# Shaping a nanobody against ribosomal protein uL22

The starting design is a nanobody that sits against a mostly helical surface of large ribosomal subunit protein uL22. All structures and outcomes here are computed, not measured.

Target: MANGHRSQIKRERNAVKDTRPSAKLSYARVSVQKACFVLDAIRGKSLDEALAIVMYNPRYASSIIEKLLKSAAANAENNNGMDPSKLYVEECYANKGPTMKRVHPRAQGRAYRIEKRMSHITVVLNER

Starting design: EVQLLESGGGEVQPGGSLRLSCAASGFTFSKHAMSWYRQAPGKQREWVSTIFRGGGAAYAESVKGRFTISRDNAKNTLYLQMSSLRAEDTAVYYCAADRSESWYGSGPYDEDNYYWGQGTLVTVKP

Structure prediction before any mutation:
Amino acid sequence: MANGHRSQIKRERNAVKDTRPSAKLSYARVSVQKACFVLDAIRGKSLDEALAIVMYNPRYASSIIEKLLKSAAANAENNNGMDPSKLYVEECYANKGPTMKRVHPRAQGRAYRIEKRMSHITVVLNER
Amino acid sequence: EVQLLESGGGEVQPGGSLRLSCAASGFTFSKHAMSWYRQAPGKQREWVSTIFRGGGAAYAESVKGRFTISRDNAKNTLYLQMSSLRAEDTAVYYCAADRSESWYGSGPYDEDNYYWGQGTLVTVKP
Repeated sequence: MANGHRSQIKRERNAVKDTRPSAKLSYARVSVQKACFVLDAIRGKSLDEALAIVMYNPRYASSIIEKLLKSAAANAENNNGMDPSKLYVEECYANKGPTMKRVHPRAQGRAYRIEKRMSHITVVLNER
Repeated sequence: EVQLLESGGGEVQPGGSLRLSCAASGFTFSKHAMSWYRQAPGKQREWVSTIFRGGGAAYAESVKGRFTISRDNAKNTLYLQMSSLRAEDTAVYYCAADRSESWYGSGPYDEDNYYWGQGTLVTVKP
């Protein structure tokens, strides 16, 4: 009963497909914290306003999110037939990715580690 | 044969105002993001402002609160209202049209993605 119930729930969730146009970048070389700073500024904004925000922002995360916005907009227009003038950022988030660790030689012959944080970033658009 | 014709430049005192215009032809104006750039003598051309197809506008930090970009799609004209002008605003101002008809545009830093006007000189007296 429990396994069948869990299978039925999964099947029902899969049947309710999220058809909203979106774009995702896995393993972005930016921390979740830095990505979220930019994402918080664009959440709920029209596509035009979100693009304006990220173009002004010199942060590396802004260039990544600009590309995601453009990709999601292209998906909305090409795959969903949506009107770009009505698009807005309905949902956006970043999840922690792996931490990339590098070994840096020291003058005394000892090594130490340098951590490079990564994230998985998603932007979802919809018509308003 | 895309044409972008800037006008409205001139000399002005510090604190003064000017309105630049750019008459566009040879493309479907309403489908393109439009921008202003400027170049002071001896400096690289720098981005000033962009207005997207839907009217969303972005400004360089040095001009925020002083400059307003606008467009009139019925007249195929781009505008830049400049106020509180400073000596550092002295430059040739260029109208630029993003070549792409995509809603998201090409971004402000790849000059090969734009059609360019000839420029109009703005001089703010010392």

Numbering runs sequentially along each chain, not by an antibody scheme. In the binder's CDR2 loop, F52 rests on target D48, L51, A52 and M55, while the G54 and G55 backbones hydrogen-bond to target D48. Binder W47 and A58 meet target Y56. In CDR3, W103 lies against target L47, D48, P84 and S85, Y104 against target L51 and K70, and P108 against target M55.

## Y59→V

Were the binder to carry Y59→V, how would it fare relative to the start?

Prediction: Likely better. Neither side chain at this CDR2 position keeps contact with the target, so contacts do not explain the gain. This variant becomes the running best.

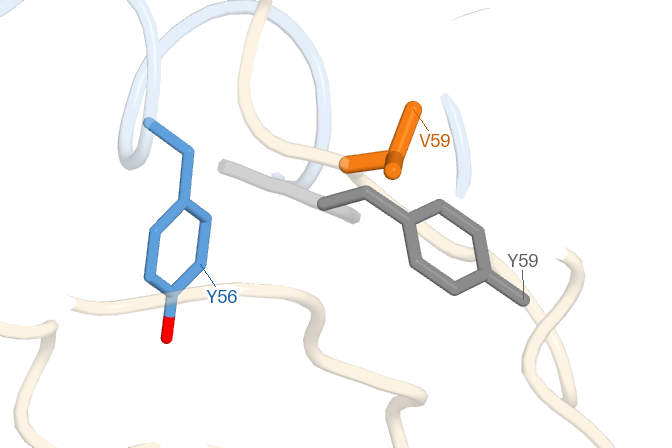
Y59→V with target Y56, showing the old side chain in gray, the new in orange and the target in blue. Only one of the repeated predictions is pictured each time, with dashes for its possible hydrogen bonds; the description keeps to bonds found in a majority of the models.

## G56→Y + S106→T

Will G56→Y + S106→T let the binder engage the target more strongly?

Prediction: Yes, far more strongly, and both replacements carry forward. Binder Y56 packs against target D48, E49 and A52, which glycine only grazes. Binder 106 trades a faint touch on target M55 for a backbone hydrogen bond to K70. Either change may outweigh the bonds that binder G54 and G55 lose.

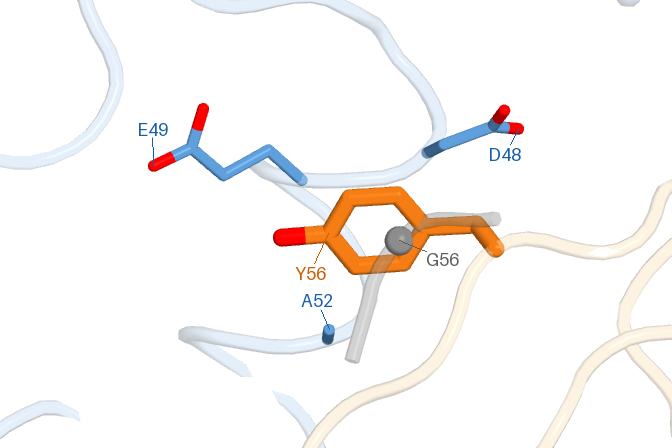
G56→Y with target D48, E49 and A52.

## S35→F

What verdict would you give S35→F for binding the target?

Prediction: Unfavourable; expected binding goes down. Like serine, the ring only brushes target Y56 from CDR1. Binder Y104 loses its hold on target D48, suggesting an indirect cost of the bulk.

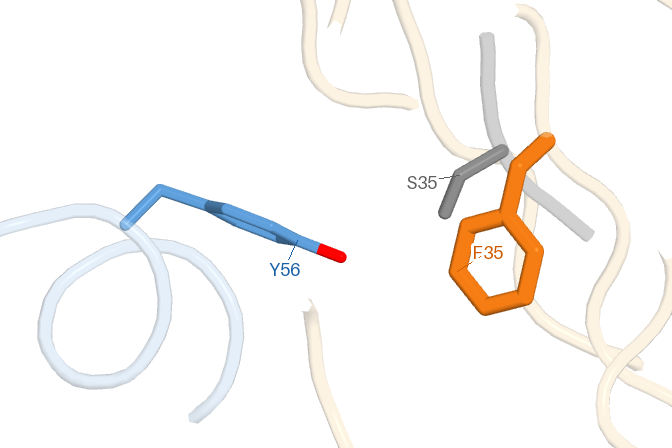
S35→F with target Y56.

## Y56→V + Y104→F

How would Y56→V + Y104→F fare against the running best?

Prediction: Likely far worse. Valine no longer reaches target A52. Phenylalanine keeps the packing on target L47, D48 and L51 but, lacking a hydroxyl, loses the hydrogen bond to D48. Either loss could matter.

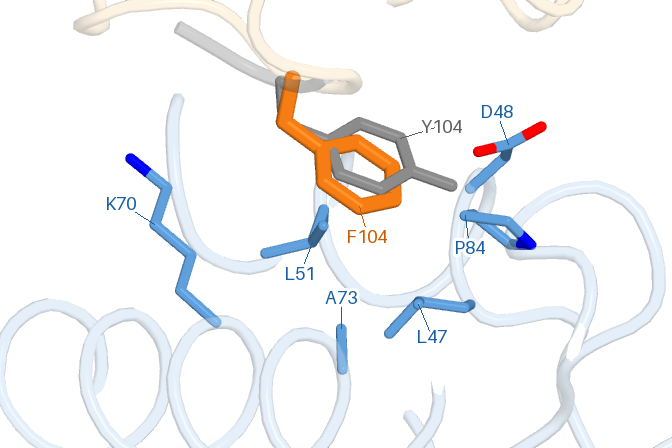
Y104→F with target L47, D48, L51 and neighbours.

## Y104→K + Y109→P

Will Y104→K + Y109→P strengthen the binder's hold?

Prediction: No, modelled binding is far weaker. Lysine abandons target L47, D48 and L51, merely skimming K70 and A74. Proline gains contact with target E66, and the binder shifts. A charge probably suits the leucine patch poorly, though proline may also distort CDR3.

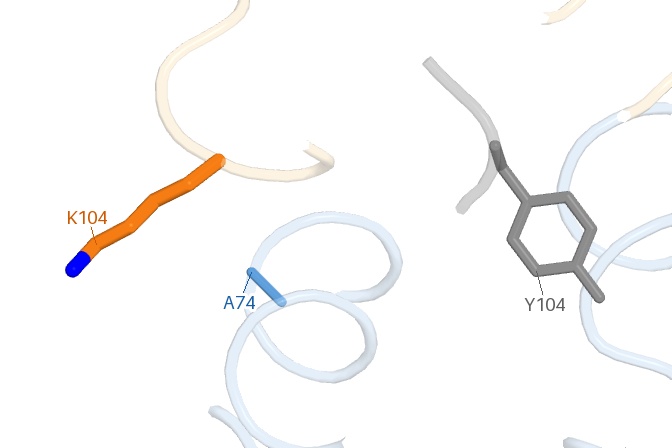
Y104→K with target A74, the old binder laid onto the new pose.

## Y56→F + G107→S

What is your verdict on Y56→F + G107→S?

Prediction: Unfavourable; computed binding falls. Phenylalanine retains tyrosine's partners, and serine only grazes target E66 and K70. The cost may lie elsewhere, as binder F52 parts from target Y56 and binder Y104 from target D48.

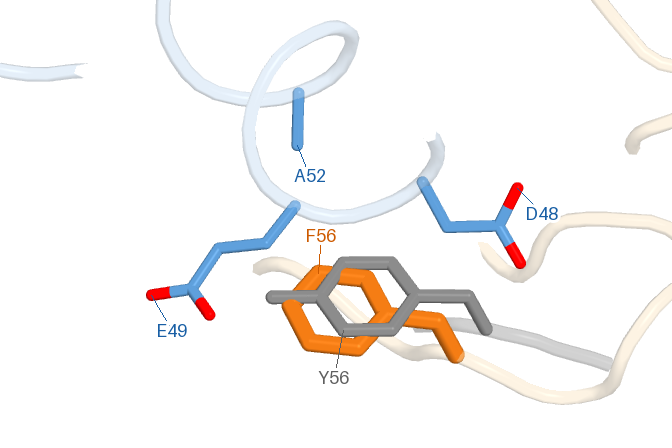
Y56→F with target D48, E49 and A52.

## Y104→W

Were the binder to carry Y104→W, how would it fare?

Prediction: Likely better, making this the running best. Tryptophan keeps target L47 and L51 and reaches A73 and P84, while still hydrogen-bonding to D48. Its larger ring system plausibly fills this hydrophobic patch better without sacrificing a hydrogen-bond donor.

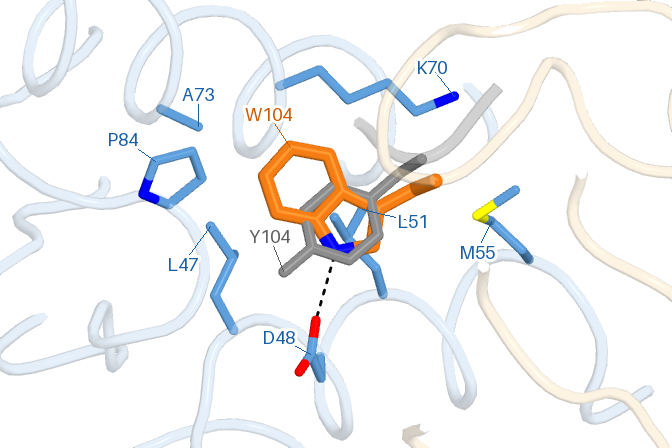
Y104→W with target L47, D48, L51, A73, P84 and neighbours.

## F52→M

Will F52→M let the binder engage more strongly?

Prediction: No, far less strongly. Phenylalanine spans target D48, A52 and Y56, whereas methionine keeps only A52. A flexible chain seems a poor substitute for the broad ring.

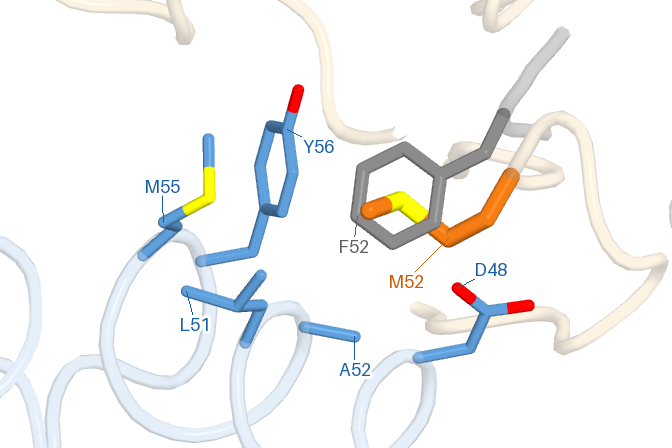
F52→M with target D48, L51, A52, M55 and Y56.

## D98→L

How would you judge D98→L?

Prediction: Unfavourable; expected binding drops sharply. Only a faint contact with target Y56 disappears at this site, yet the binder changes position. Aspartate may therefore help shape CDR3.

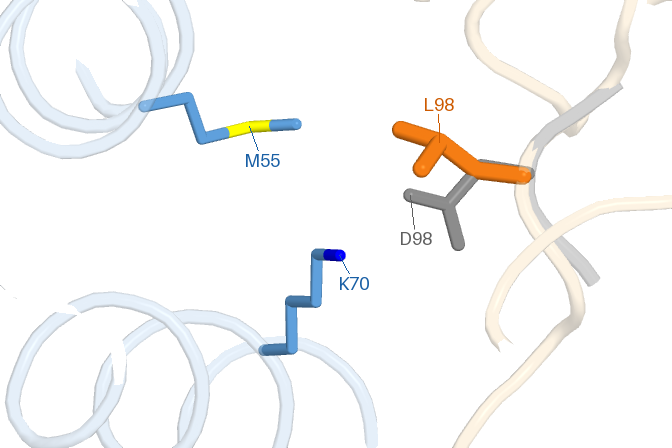
D98→L with target M55 and K70, the old binder laid onto the new pose.

## Y56→H + A58→I

How would Y56→H + A58→I compare with the running best?

Prediction: Likely far worse. Histidine still meets target D48 and E49, and isoleucine adds packing on target A52 and Y56. The damage may be indirect: binder P108 leaves target M55, and binder Y114 loses its hydrogen bond to target Y56.

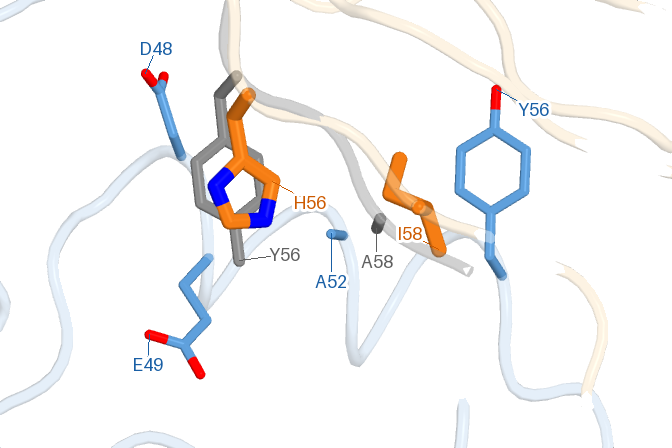
Y56→H + A58→I with target D48, E49, A52 and Y56.

## W103→S + G105→Y

Will W103→S + G105→Y tighten binding?

Prediction: No, modelled binding is much weaker. Serine loses tryptophan's light contacts with target D48, P84 and S85, and tyrosine loses glycine's backbone hydrogen bond to target K70. The binder moves, and its W104 stops bonding to target D48. Either replacement could be disturbing the loop.

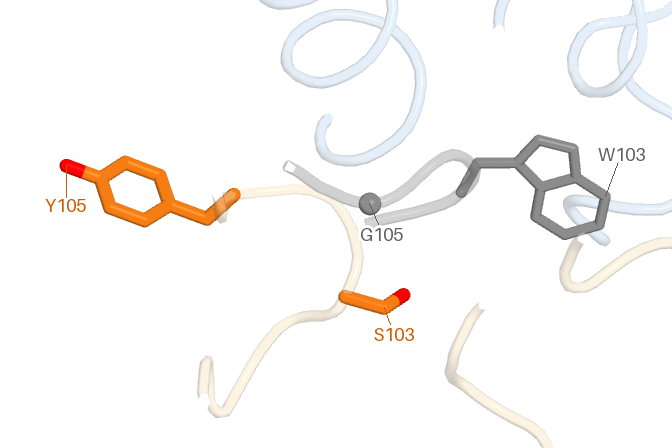
W103→S + G105→Y, the old binder laid onto the new pose, with no target residue close enough to draw.

## Y56→F + G107→N

What verdict would you give Y56→F + G107→N?

Prediction: Unfavourable; computed binding declines. Phenylalanine keeps target D48 and E49 and adds A52. Binder 107 swaps faint contacts with target M55 and Y56 for E66 and K70, and binder Y114 loses its hydrogen bond. The missing hydroxyl or glycine's lost flexibility could be responsible.

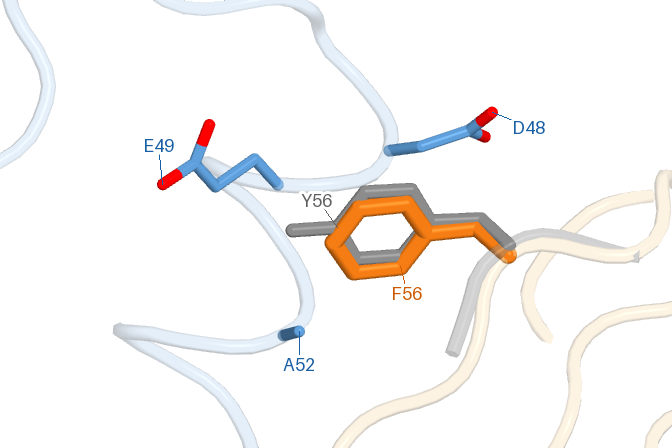
Y56→F with target D48, E49 and A52.

## D98→S + Y109→I

How would a binder carrying D98→S + Y109→I fare?

Prediction: Likely worse than the running best. Binder 109 has no lasting target contact before or after. Serine loses aspartate's light touch on target Y56, and binder Y114 stops bonding there, consistent with a supporting role for D98.

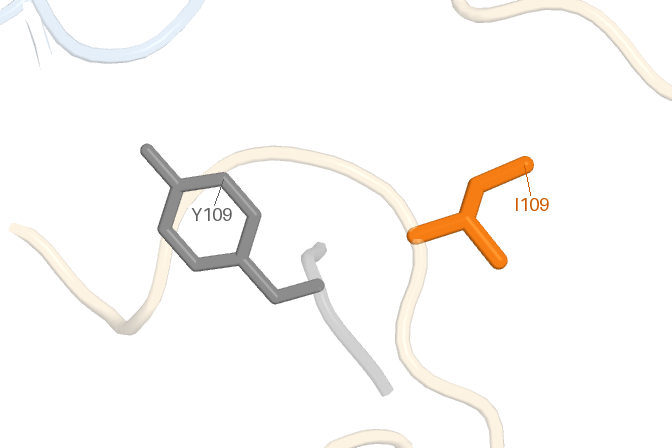
Y109→I, the old binder laid onto the new pose, with no target residue close enough to draw.

## T50→V

Will T50→V let the binder engage more strongly?

Prediction: No, about as strongly, so threonine stays. These similarly shaped residues both rest against target Y56, suggesting that threonine's hydroxyl adds little.

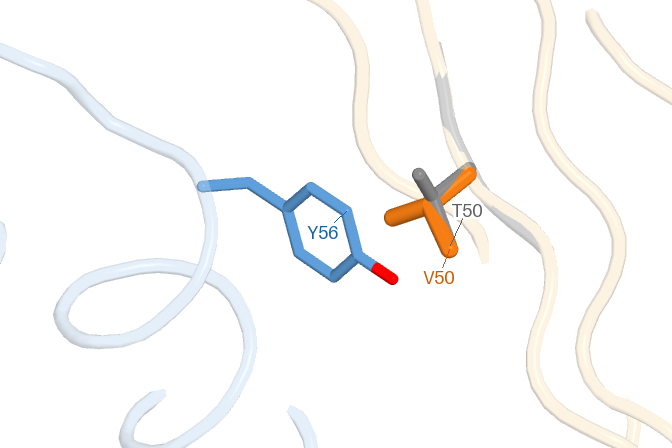
T50→V with target Y56.

## T50→A + Y56→K

What is your verdict on T50→A + Y56→K?

Prediction: Unfavourable; expected binding falls steeply. Alanine still meets target Y56, but lysine loses target E49 and forms no salt bridge with D48. Binder P108 and Y114 also lose contacts. Opposite charge apparently cannot replace the ring, although alanine may share the blame.

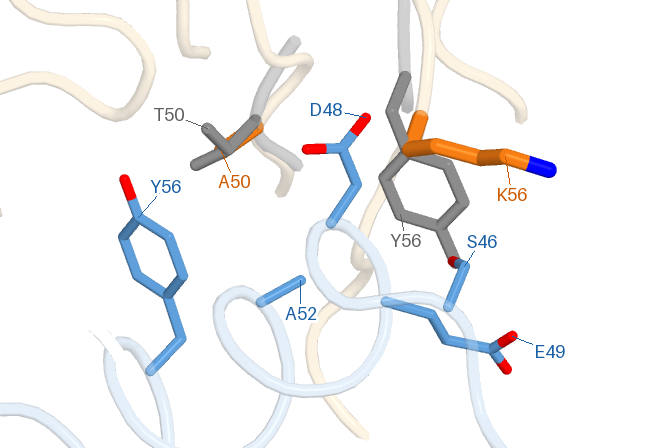
T50→A + Y56→K with target S46, D48, E49, A52 and Y56.

## D98→G

Were the binder to carry D98→G, how would it fare?

Prediction: Likely worse. The glancing contact with target Y56 goes, as does binder Y114's hydrogen bond. With leucine and serine variants also falling behind, aspartate probably helps organise the loop.

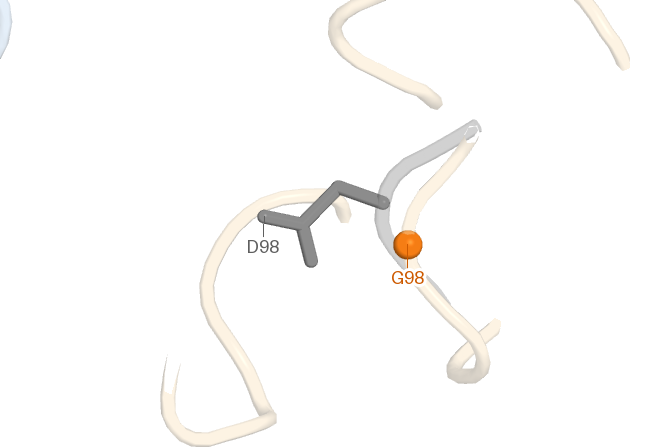
D98→G, the old binder laid onto the new pose, with no target residue close enough to draw.

## F52→L + Y109→K

Will F52→L + Y109→K strengthen the binder's hold?

Prediction: No, modelled binding weakens. Leucine retains target D48, A52 and Y56, and lysine forms a new salt bridge with target E66. However, binder P108 leaves target M55 and binder Y114 loses its hydrogen bond, which may outweigh that gain.

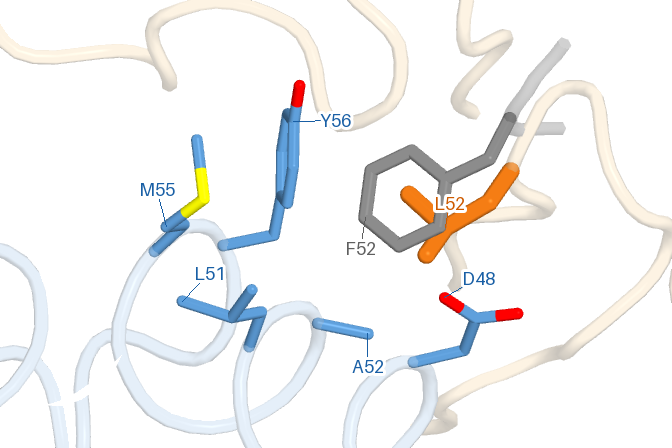
F52→L with target D48, L51, A52, M55 and Y56.

## What this target wants

The overall best carries Y59→V + G56→Y + S106→T + Y104→W. It is predicted to bind far better than the start, with a confidently modelled interface.

Final design: EVQLLESGGGEVQPGGSLRLSCAASGFTFSKHAMSWYRQAPGKQREWVSTIFRGGYAAVAESVKGRFTISRDNAKNTLYLQMSSLRAEDTAVYYCAADRSESWWGTGPYDEDNYYWGQGTLVTVKP

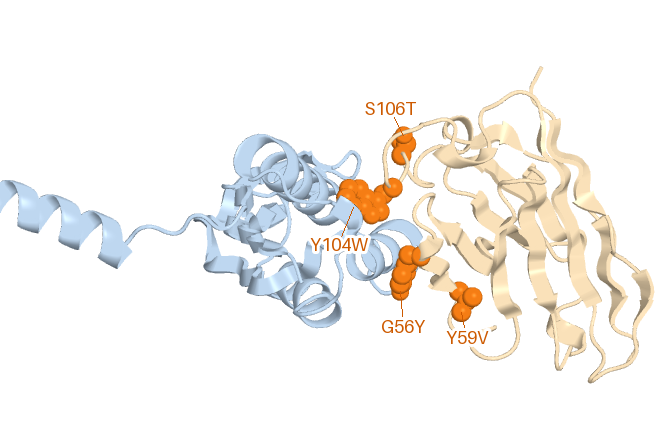
The final complex, with the target pale blue, the binder pale orange and side chains that differ from the start as orange spheres.

The predictions favour three aromatic binder residues. W104 covers target L47, L51, A73 and P84 while hydrogen-bonding to D48. Binder Y56 lies over target D48 and E49, and binder F52 spans target D48, A52 and Y56.

They also favour surrounding target Y56 with binder W47, P108, threonine or valine at 50, and a hydrogen bond from Y114, which many weaker variants lose. In CDR3, they favour keeping D98, W103, G107 and G105, whose backbone bonds to target K70, although only D98 is tested alone.

Variants predicted to do worse add bulk at binder 35, replace the aromatic residues with smaller or charged ones, or remove D98. An extra contact, even a salt bridge, does not by itself improve predicted binding.